# Shaping an antibody against a Paraglomus protein

The target is 2216_t:CDS:1, a protein from the fungus Paraglomus; the sequence used may be a single domain of it.

Target sequence: MTSFSKEEDERIIELVKKYKHDYKKIAAVMRNSRNAKQLRERYTNHLADGIKLGEFTPEEEKTFWKLFHLHNSARSRWKLIADEMEGRTALQVRNYYYNYQRKSARRIKKQMGLATILN

Starting antibody Fv: VH: EVQLVESGGGLVQPGGSLRLSCAASGFSVSLYIIHWVRQAPGKGLEWVGALFAVLPPKYNSNLKSRFTISRDTSKNTVYLQMNSLRAEDTAVYYCARLPLRASDSDREYWGQGTLVTVSS VL: DIQMTQSPSSLSASVGDRVTITCRASESVSYYLSWYQQKPGKAPKLLIYNAYSLQSGVPSRFSGSGSGTDFTLTISSLQPEDFATYYCKQDYSYPLTFGQGTKVEIK

Predicted starting complex, target first:
């Protein structure tokens, strides 16, 4: 599955307005390059009005970590956190966490690699 | 089972104060957004405010100077403190557990309401 | 603050009728719009969320449409239990706001 391009996103926004969220029709108009589910998920998670773009602000990061430590269940954790982070989706919240974990793992691996070289 | 039960309503004079309680069972009030919604007799629904797990409470713009939402986690209870009451505050007050934006896995839970009457 | 205006304020209808209620926002709320049903002496019941999504347990005769500022609730074939007051609520931003309500009465 390829990522959505800026041009694709702009087309989706235009077509959602024109066809009033009929994602089956939008998929057909886009020559079925994406199915209706993919288009709905892209729009609702990334493109709809009121979704903030860009990385978490320092204040958002503070709020995220407070909520993360309160919600120790994985089942609904991201949705519950997103409900208190206006303009952020559960997917954005989840992606923030896993990107944080990935960056932390890379930093630890780099540090271990340096330690191995020096020993 | 998730339940919310409001209490503390009654008759109060203009200028008076009253504290409503929303006792929750089946979940922790410290983990969910709890809303207050009111309805004057024969009128529509009006959002009063919400208490968050982490964020500061938010209020209806016209009520924020007189109303305060808080909780006592040891009693699993949310409060609505109403001050400087006026006749137009006469209403049934509901507490509710509402997500900001629902999904197919979310349910809303509402209490039965408690009547506040502000009258001389 | 986002103002929500419902139309009509009331209507009379017979069992079997198609009923349409509209809700207009003073500024875009995207598709973050909920519809509620309320019967006398009861708390509101969520019918539709995200403008078109049917809440679990709600009959399929209820449907919602719209985005931006203009939204519609439709009851395709009115049943006796559908005589109630209906409210829209925007979920786009705080403070949350309701429409003034639409009372559906027996003709």
């Amino acid at each position: 599955m390829t990522s959505f391009s800026k041009e694709e996103d702009e087309r989706i926004i235009e077509l959602v307005k024109k066809y009033k969220h009929d994602y089956k029709k939008i998929a057909a108009v886009m020559r079925n390059s994406r199915n209706a589910k993919q288009l709905r998920e892209r729009y609702t998670n990334h493109l709809a009005d009121g979704i903030k773009l860009g990385e978490f602000t320092p204040e958002e990061e503070k709020t995220f970590w407070k909520l993360f430590h309160l919600h120790n269940s994985a089942r609904s954790r991201w949705k519950l956190i997103a409900d208190e982070m206006e303009g952020r989706t559960a997917l954005q919240v989840r992606n923030y966490y896993y990107n944080y974990q990935r960056k932390s793992a890379r930093r630890i691996k780099k540090q271990m690699g340096l330690a191995t070289i020096l020993n | 089972e998730v339940q919310l039960v409001e209490s503390g309503g009654g008759l109060v004079q203009p200028g008076g104060s009253l504290r409503l309680s929303c006792a929750a069972s089946g979940f922790s009030v410290s983990l969910y957004i709890i809303h207050w919604v009111r309805q004057a007799p024969g009128k529509g629904l009006e959002w009063v405010g919400a208490l968050f797990a982490v964020l500061p409470p938010k209020y209806n713009s016209n009520l924020k100077s007189r109303f305060t939402i808080s909780r006592d986690t040891s009693k699993n209870t949310v409060y609505l403190q109403m001050n400087s009451l006026r006749a137009e505050d006469t209403a049934v007050y509901y507490c509710a557990r509402l997500p900001l934006r629902a999904s197919d896995s979310d349910r809303e839970y509402w209490g039965q309401g408690t009547l506040v009457t502000v009258s001389s | 603050d986002i103002q929500m205006t419902q139309s009509p304020s009331s209507l009379s209808a017979s069992v079997g009728d198609r009923v349409t209620i509209t809700c207009r926002a003073s500024e875009s709320v995207s598709y973050y719009l909920s519809w509620y049903q309320q019967k006398p002496g009861k708390a509101p019941k969520l019918l539709i969320y995200n403008a078109y999504s049917l809440q679990s347990g709600v009959p399929s005769r209820f449907s919602g449409s719209g985005s931006g500022t203009d939204f519609t609730l439709t009851i395709s074939s009115l049943q006796p239990e559908d005589f109630a007051t209906y409210y829209c609520k925007q979920d786009y931003s705080y403070p949350l706001t309701f429409g003034q309500g639409t009372k559906v009465e027996i003709k």

H: marks the antibody's heavy chain and L: its light chain, each numbered sequentially; unprefixed residues belong to the target. At the outset, the heavy chain meets a helical surface bearing Leu67, Leu70, Lys79 and Glu84, while the light chain reaches His21 and the Ala48–Gly50 loop.

All structures and outcomes here are computed predictions, untested by experiment. Each candidate is compared with the parent sequence, the best design so far.

## The two sides of the site

Is predicted binding gained or reduced with valine in place of H:Ala53 and isoleucine in place of L:Tyr31? The alanine's backbone hydrogen-bonds to Glu84; the tyrosine rests against His21, Tyr43, Thr44 and Ala48.

Result: Gained, and this candidate becomes the parent sequence. H:Val53 keeps the bond and reaches Leu67, while L:Ile31 only grazes the target. H:Leu55 now meets Thr63, and the L:Tyr94 backbone bonds to Glu86, though L:Tyr52 loses a hydrogen bond to His21. Added hydrophobic packing may help, but neither substitution is tested alone.

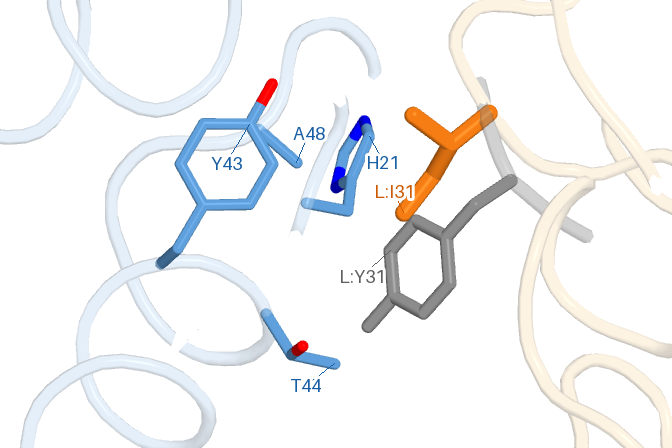
Isoleucine in place of L:Tyr31 near His21, Tyr43, Thr44 and Ala48, with the old side chain gray, the new orange and target residues blue. In every panel, a dashed line is a polar contact in that particular model; only those that persist from model to model count as bonds in the text.

Is a candidate with tyrosine in place of H:Phe52, glycine in place of H:Leu55, histidine in place of H:Arg101 and leucine in place of L:Tyr52 a stronger predicted binder? The first two residues contact Glu84, the arginine hydrogen-bonds to Gly50 and Lys79, and L:Tyr52 touches His21.

Result: No, much weaker, with no reliable placement on the target. Glycine removes packing and histidine lacks arginine's reach, so either could contribute.

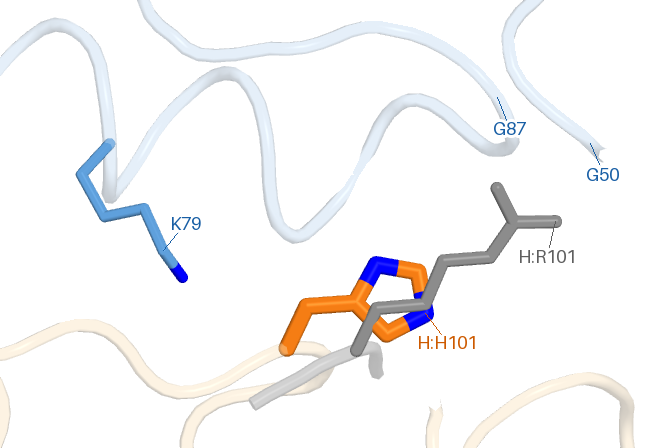
Histidine in place of H:Arg101, with Gly50, Lys79 and Gly87.

Should tryptophan in place of H:Tyr32 and aspartate in place of L:Tyr52 go forward? The tyrosines lie against Leu80 and His21, respectively.

Result: No; predicted binding suffers badly. Tryptophan still meets Leu80. The aspartate forms a salt bridge with Arg40, but H:Asp104 loses its own, and H:Arg101 releases Gly50. The new bridge may merely replace an existing one.

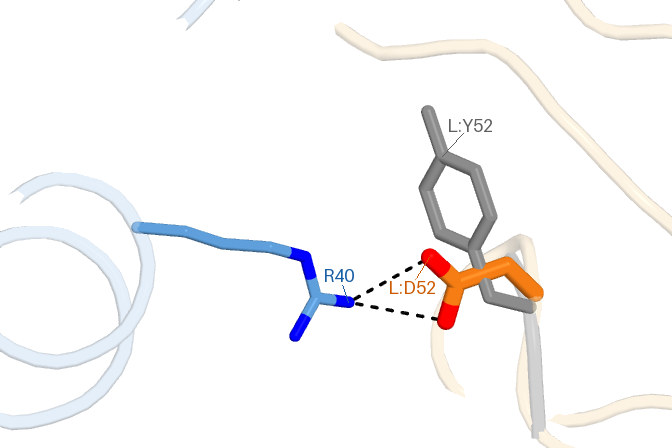
Aspartate in place of L:Tyr52 beside Arg40, with the old binder laid onto the new pose.

## The helical face and surrounding loops

Is predicted binding gained or reduced with serine in place of H:Leu31, aspartate in place of H:Val54, asparagine in place of L:Tyr52 and glutamine in place of L:Tyr92? In order, these residues touch Leu70 and His71; Lys66, Leu67 and Glu84; His21; and Gly50.

Result: Sharply reduced, with no convincing pose. Polar groups probably suit the leucine patch poorly, and aspartate brings negative charge near Glu84.

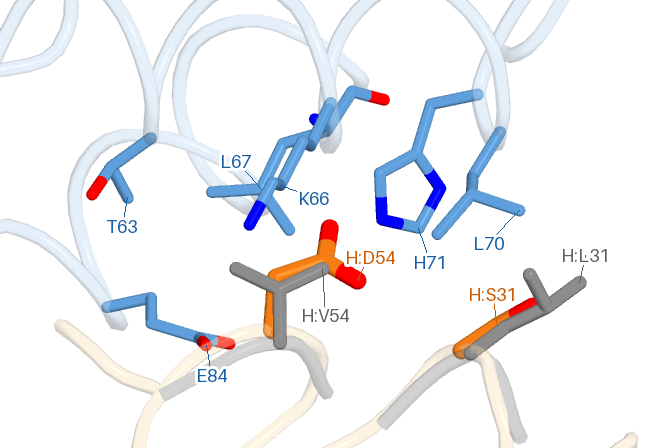
Aspartate in place of H:Val54 and serine in place of H:Leu31, laid onto the parent pose near Lys66, Leu67, Leu70 and Glu84.

Does tyrosine in place of H:Phe52, with glycine in place of H:Leu100, make a stronger predicted binder? The old side chains lean on Glu84 and Glu86, respectively.

Result: No, about equivalent, so the parent sequence stays. Tyrosine keeps the Glu84 contact, glycine's backbone bonds to Asp83, and L:Ile31 settles against Ala48, but L:Tyr94 loses its bond to Glu86. Gains and losses may cancel.

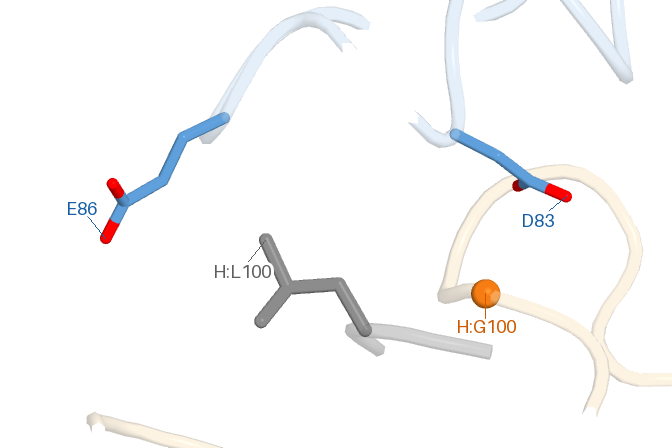
Glycine in place of H:Leu100, with Asp83 and Glu86.

Should arginine in place of H:Tyr32, tryptophan in place of H:Phe52, aspartate in place of H:Arg101 and lysine in place of L:Tyr94 go forward? These positions contact Leu80, Glu84, Gly50 with Lys79, and Glu86, respectively.

Result: No; predicted binding falls steeply and the pose is uncertain. One possible cause is that aspartate's side chain cannot donate arginine's hydrogen bond to the Gly50 backbone.

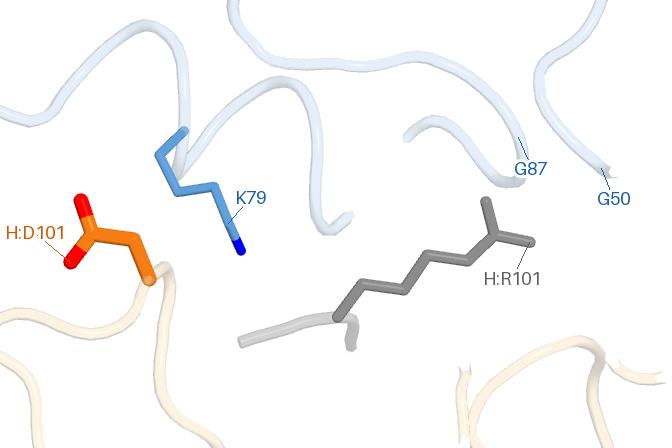
Aspartate in place of H:Arg101, laid onto the parent pose near Gly50, Lys79 and Gly87.

Is predicted binding gained or reduced with lysine in place of H:Val54, tyrosine in place of H:Leu55, glutamine in place of H:Asp104 and tyrosine in place of L:Ser30? Valine and leucine cover Thr63, Lys66 and Leu67 and bond to Glu84; aspartate pairs with Arg40, and serine bonds to Asp49.

Result: Greatly reduced, without a dependable pose. Lysine near Lys66 may be repelled, and the tyrosines may crowd the interface.

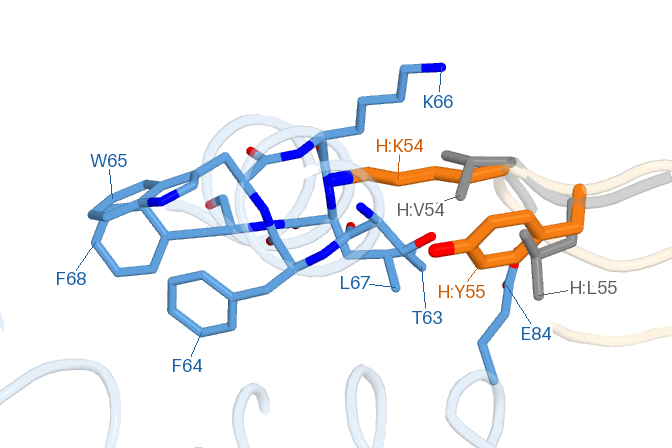
Tyrosine in place of H:Leu55 and lysine in place of H:Val54, laid onto the parent pose near Thr63, Lys66, Leu67 and Glu84.

Is a candidate with tyrosine in place of H:Leu31, threonine in place of H:Leu55, glycine in place of L:Tyr52 and histidine in place of L:Tyr94 a stronger predicted binder? The original residues meet Leu70 and His71; Thr63 and Glu84; His21; and Glu86.

Result: No, far weaker. H:Tyr31 retains both partners, but threonine and glycine only brush theirs, and histidine makes no lasting contact. H:Arg101 also releases Gly50. These accumulated losses probably explain the decline.

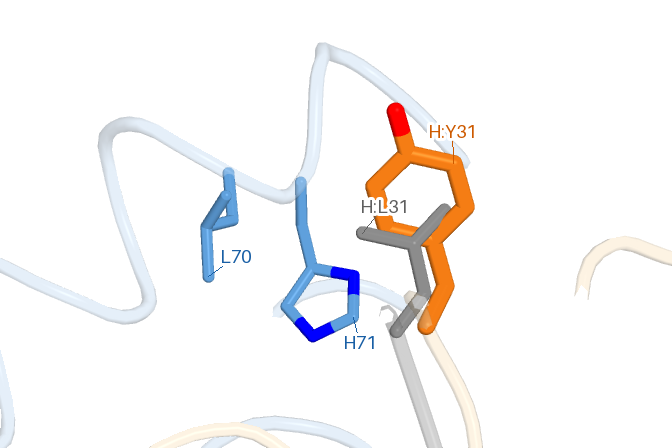
Tyrosine in place of H:Leu31, with Leu70 and His71.

Should aspartate in place of H:Tyr32, threonine in place of H:Val53, proline in place of H:Val54 and tyrosine in place of H:Arg101 go forward? H:Tyr32 covers Leu80, both valines touch Leu67 and bond to Glu84, and the arginine links Gly50 and Lys79.

Result: No; predicted binding is severely undermined and no clear pose emerges. Proline lacks a backbone NH, which could break a bond to Glu84.

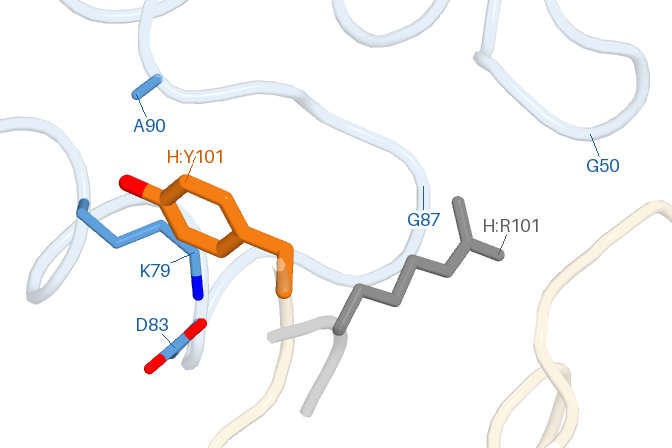
Tyrosine in place of H:Arg101, laid onto the parent pose near Gly50, Lys79 and Asp83.

## The light-chain edge and its heavy-chain neighbors

Is predicted binding gained or reduced with leucine in place of L:Ile31 and arginine in place of L:Tyr52? Isoleucine skims His21, Tyr43 and Ala48; tyrosine rests on His21.

Result: Much reduced. Leucine packs against His21 and Thr44, and arginine bonds to the His21 backbone. However, CDR-H3 loses contacts with Arg40, Lys79 and Glu86, gaining only a different bond to Lys79. Local gains may come at that loop's expense.

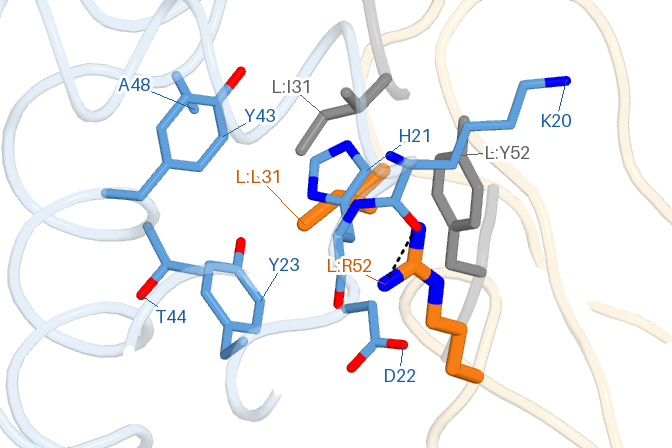
Arginine in place of L:Tyr52 and leucine in place of L:Ile31, with His21, Tyr43, Thr44 and Ala48.

Is a candidate with serine in place of H:Val54, threonine in place of both H:Leu100 and L:Tyr52, and aspartate in place of L:Ser93 a stronger predicted binder? Valine contacts Lys66, Leu67 and Glu84, and tyrosine His21; leucine touches Glu86, which L:Ser93 just grazes.

Result: No, far weaker, and its placement is unresolved. Serine offers Leu67 little hydrophobic surface, and aspartate may repel Glu86.

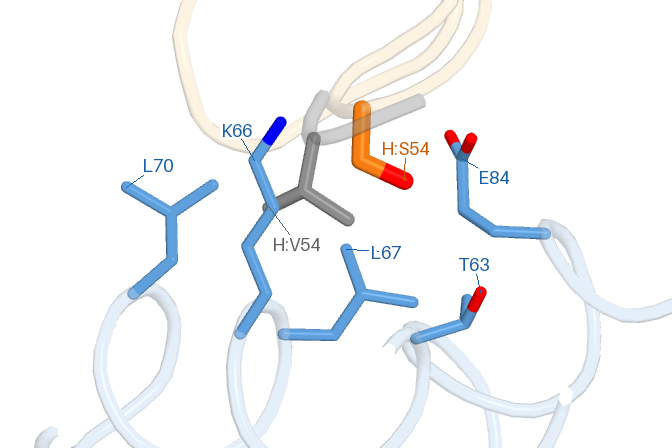
Serine in place of H:Val54, with Lys66, Leu67 and Glu84.

## Around Leu80 and Glu84

Should histidine in place of H:Tyr32 and aspartate in place of H:Arg101 go forward? Tyrosine covers Leu80; arginine bonds to Gly50 and Lys79.

Result: No; predicted binding drops heavily, with no trustworthy pose. Reversing the charge near Asp83 and Glu86 is a plausible cause, though histidine may share the blame.

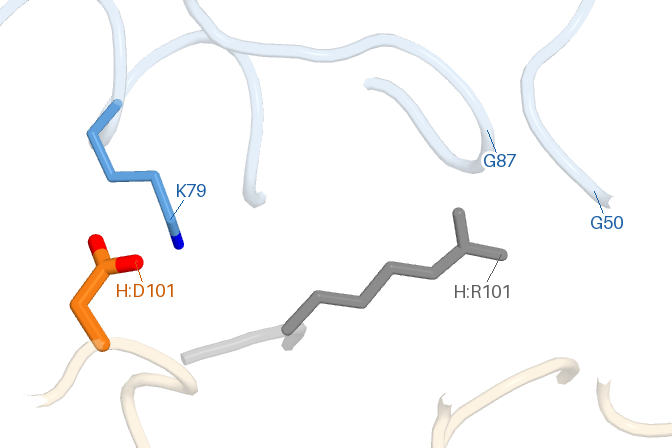
Aspartate in place of H:Arg101, laid onto the parent pose beside Gly50, Lys79 and Gly87.

Is predicted binding gained or reduced with lysine in place of H:Val53, tyrosine in place of L:Ser30, asparagine in place of L:Tyr32 and glutamine in place of L:Tyr52? Valine meets Leu67 and Glu84, serine bonds to Asp49, L:Tyr32 skims the Asp49 region, and L:Tyr52 touches His21.

Result: Strongly reduced, with no settled pose. A long, charged lysine may fit poorly where valine nestles against Leu67.

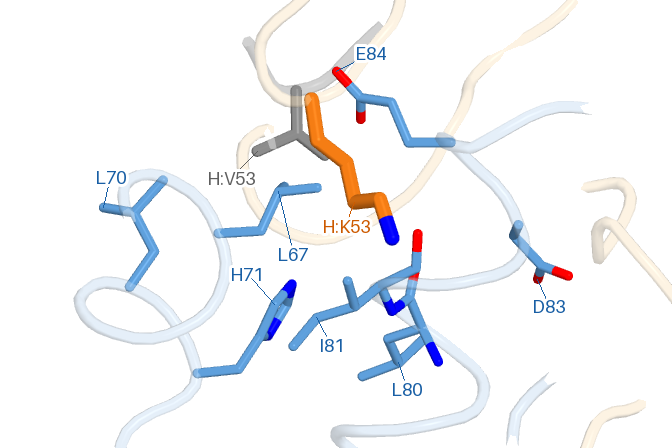
Lysine in place of H:Val53, laid onto the parent pose near Leu67, Leu80 and Glu84.

Does isoleucine in place of H:Phe52, with glutamine in place of L:Tyr94, make a stronger predicted binder? Phenylalanine lies against Glu84, and the tyrosine's backbone bonds to Glu86.

Result: No, much weaker, with no credible placement. Both rings may support the interface, but the contacts do not reveal which matters.

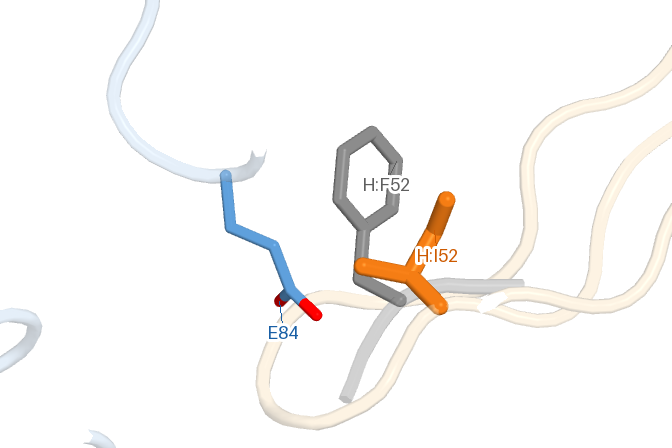
Isoleucine in place of H:Phe52, with Glu84.

## Along CDR-H3

Should tyrosine in place of H:Phe52, glycine in place of H:Leu100, leucine in place of H:Ala102 and serine in place of H:Asp104 go forward? Phenylalanine touches Glu84, H:Leu100 touches Glu86, alanine has no steady partner, and aspartate pairs with Arg40.

Result: Yes; predicted binding improves, and this becomes the parent sequence. H:Leu102 packs against Ile51, Gly87, Arg88 and Thr89, while H:Tyr52 still meets Glu84. H:Gly100 and H:Ser103 bond to Asp83. The gain comes despite losing the Arg40 bridge and H:Arg101's bond to Lys79, and despite H:Asp106 approaching the like-charged Asp83.

The first two substitutions were neutral together earlier, which points to the other pair. H:Ser104 makes no steady contact, so H:Leu102 is the likelier contributor, though it is not isolated.

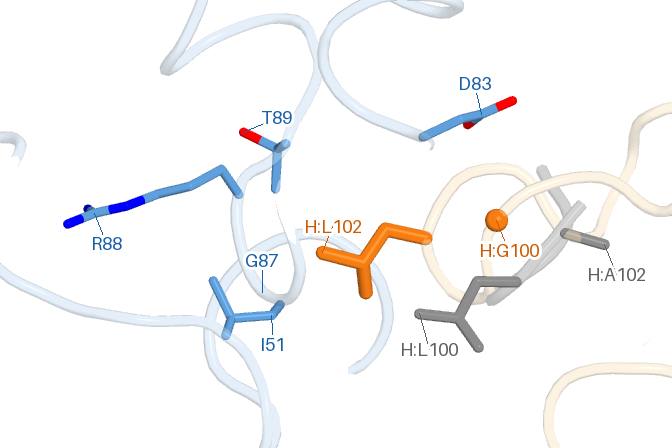
Leucine in place of H:Ala102 and glycine in place of H:Leu100 near Ile51, Asp83 and Gly87–Thr89, with the old binder laid onto the new pose.

## What the target wants

The best design carries H:Tyr52, H:Val53, H:Gly100, H:Leu102, H:Ser104 and L:Ile31. It is predicted to bind far better than the starting antibody, with moderate confidence in the interface.

Final sequence: VH: EVQLVESGGGLVQPGGSLRLSCAASGFSVSLYIIHWVRQAPGKGLEWVGALYVVLPPKYNSNLKSRFTISRDTSKNTVYLQMNSLRAEDTAVYYCARLPGRLSSSDREYWGQGTLVTVSS VL: DIQMTQSPSSLSASVGDRVTITCRASESVSIYLSWYQQKPGKAPKLLIYNAYSLQSGVPSRFSGSGSGTDFTLTISSLQPEDFATYYCKQDYSYPLTFGQGTKVEIK

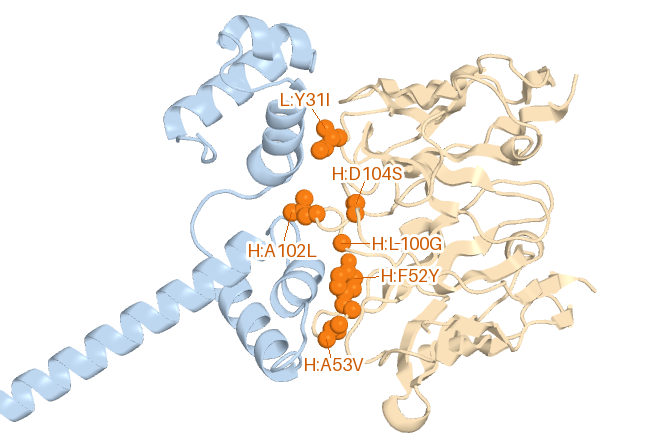
The final complex, with the target pale blue, the binder pale orange and side chains that differ from the start as orange spheres.

The predictions favor a hydrophobic CDR-H2: a phenylalanine or tyrosine ring at H:52, followed by H:Val53, H:Val54 and H:Leu55, which cover the helix around Leu67 while their backbones bond to Glu84. H:Leu31 and H:Tyr32 extend this packing to Leu70 and Leu80.

In CDR-H3, they favor arginine at H:101 to reach Gly50 and Glu86, a larger hydrophobic side chain at H:102, and small residues at H:100 and H:103 that bond to Asp83. H:Asp106 pairs with Lys79. On the light chain, L:Ser30, L:Tyr32 and L:Tyr92 supply hydrogen bonds to Asp49.

They disfavor polar or charged residues against the leucine patch, proline at H:54, and replacing H:Arg101 or L:Tyr52. These changes always came with others, so each warning is provisional.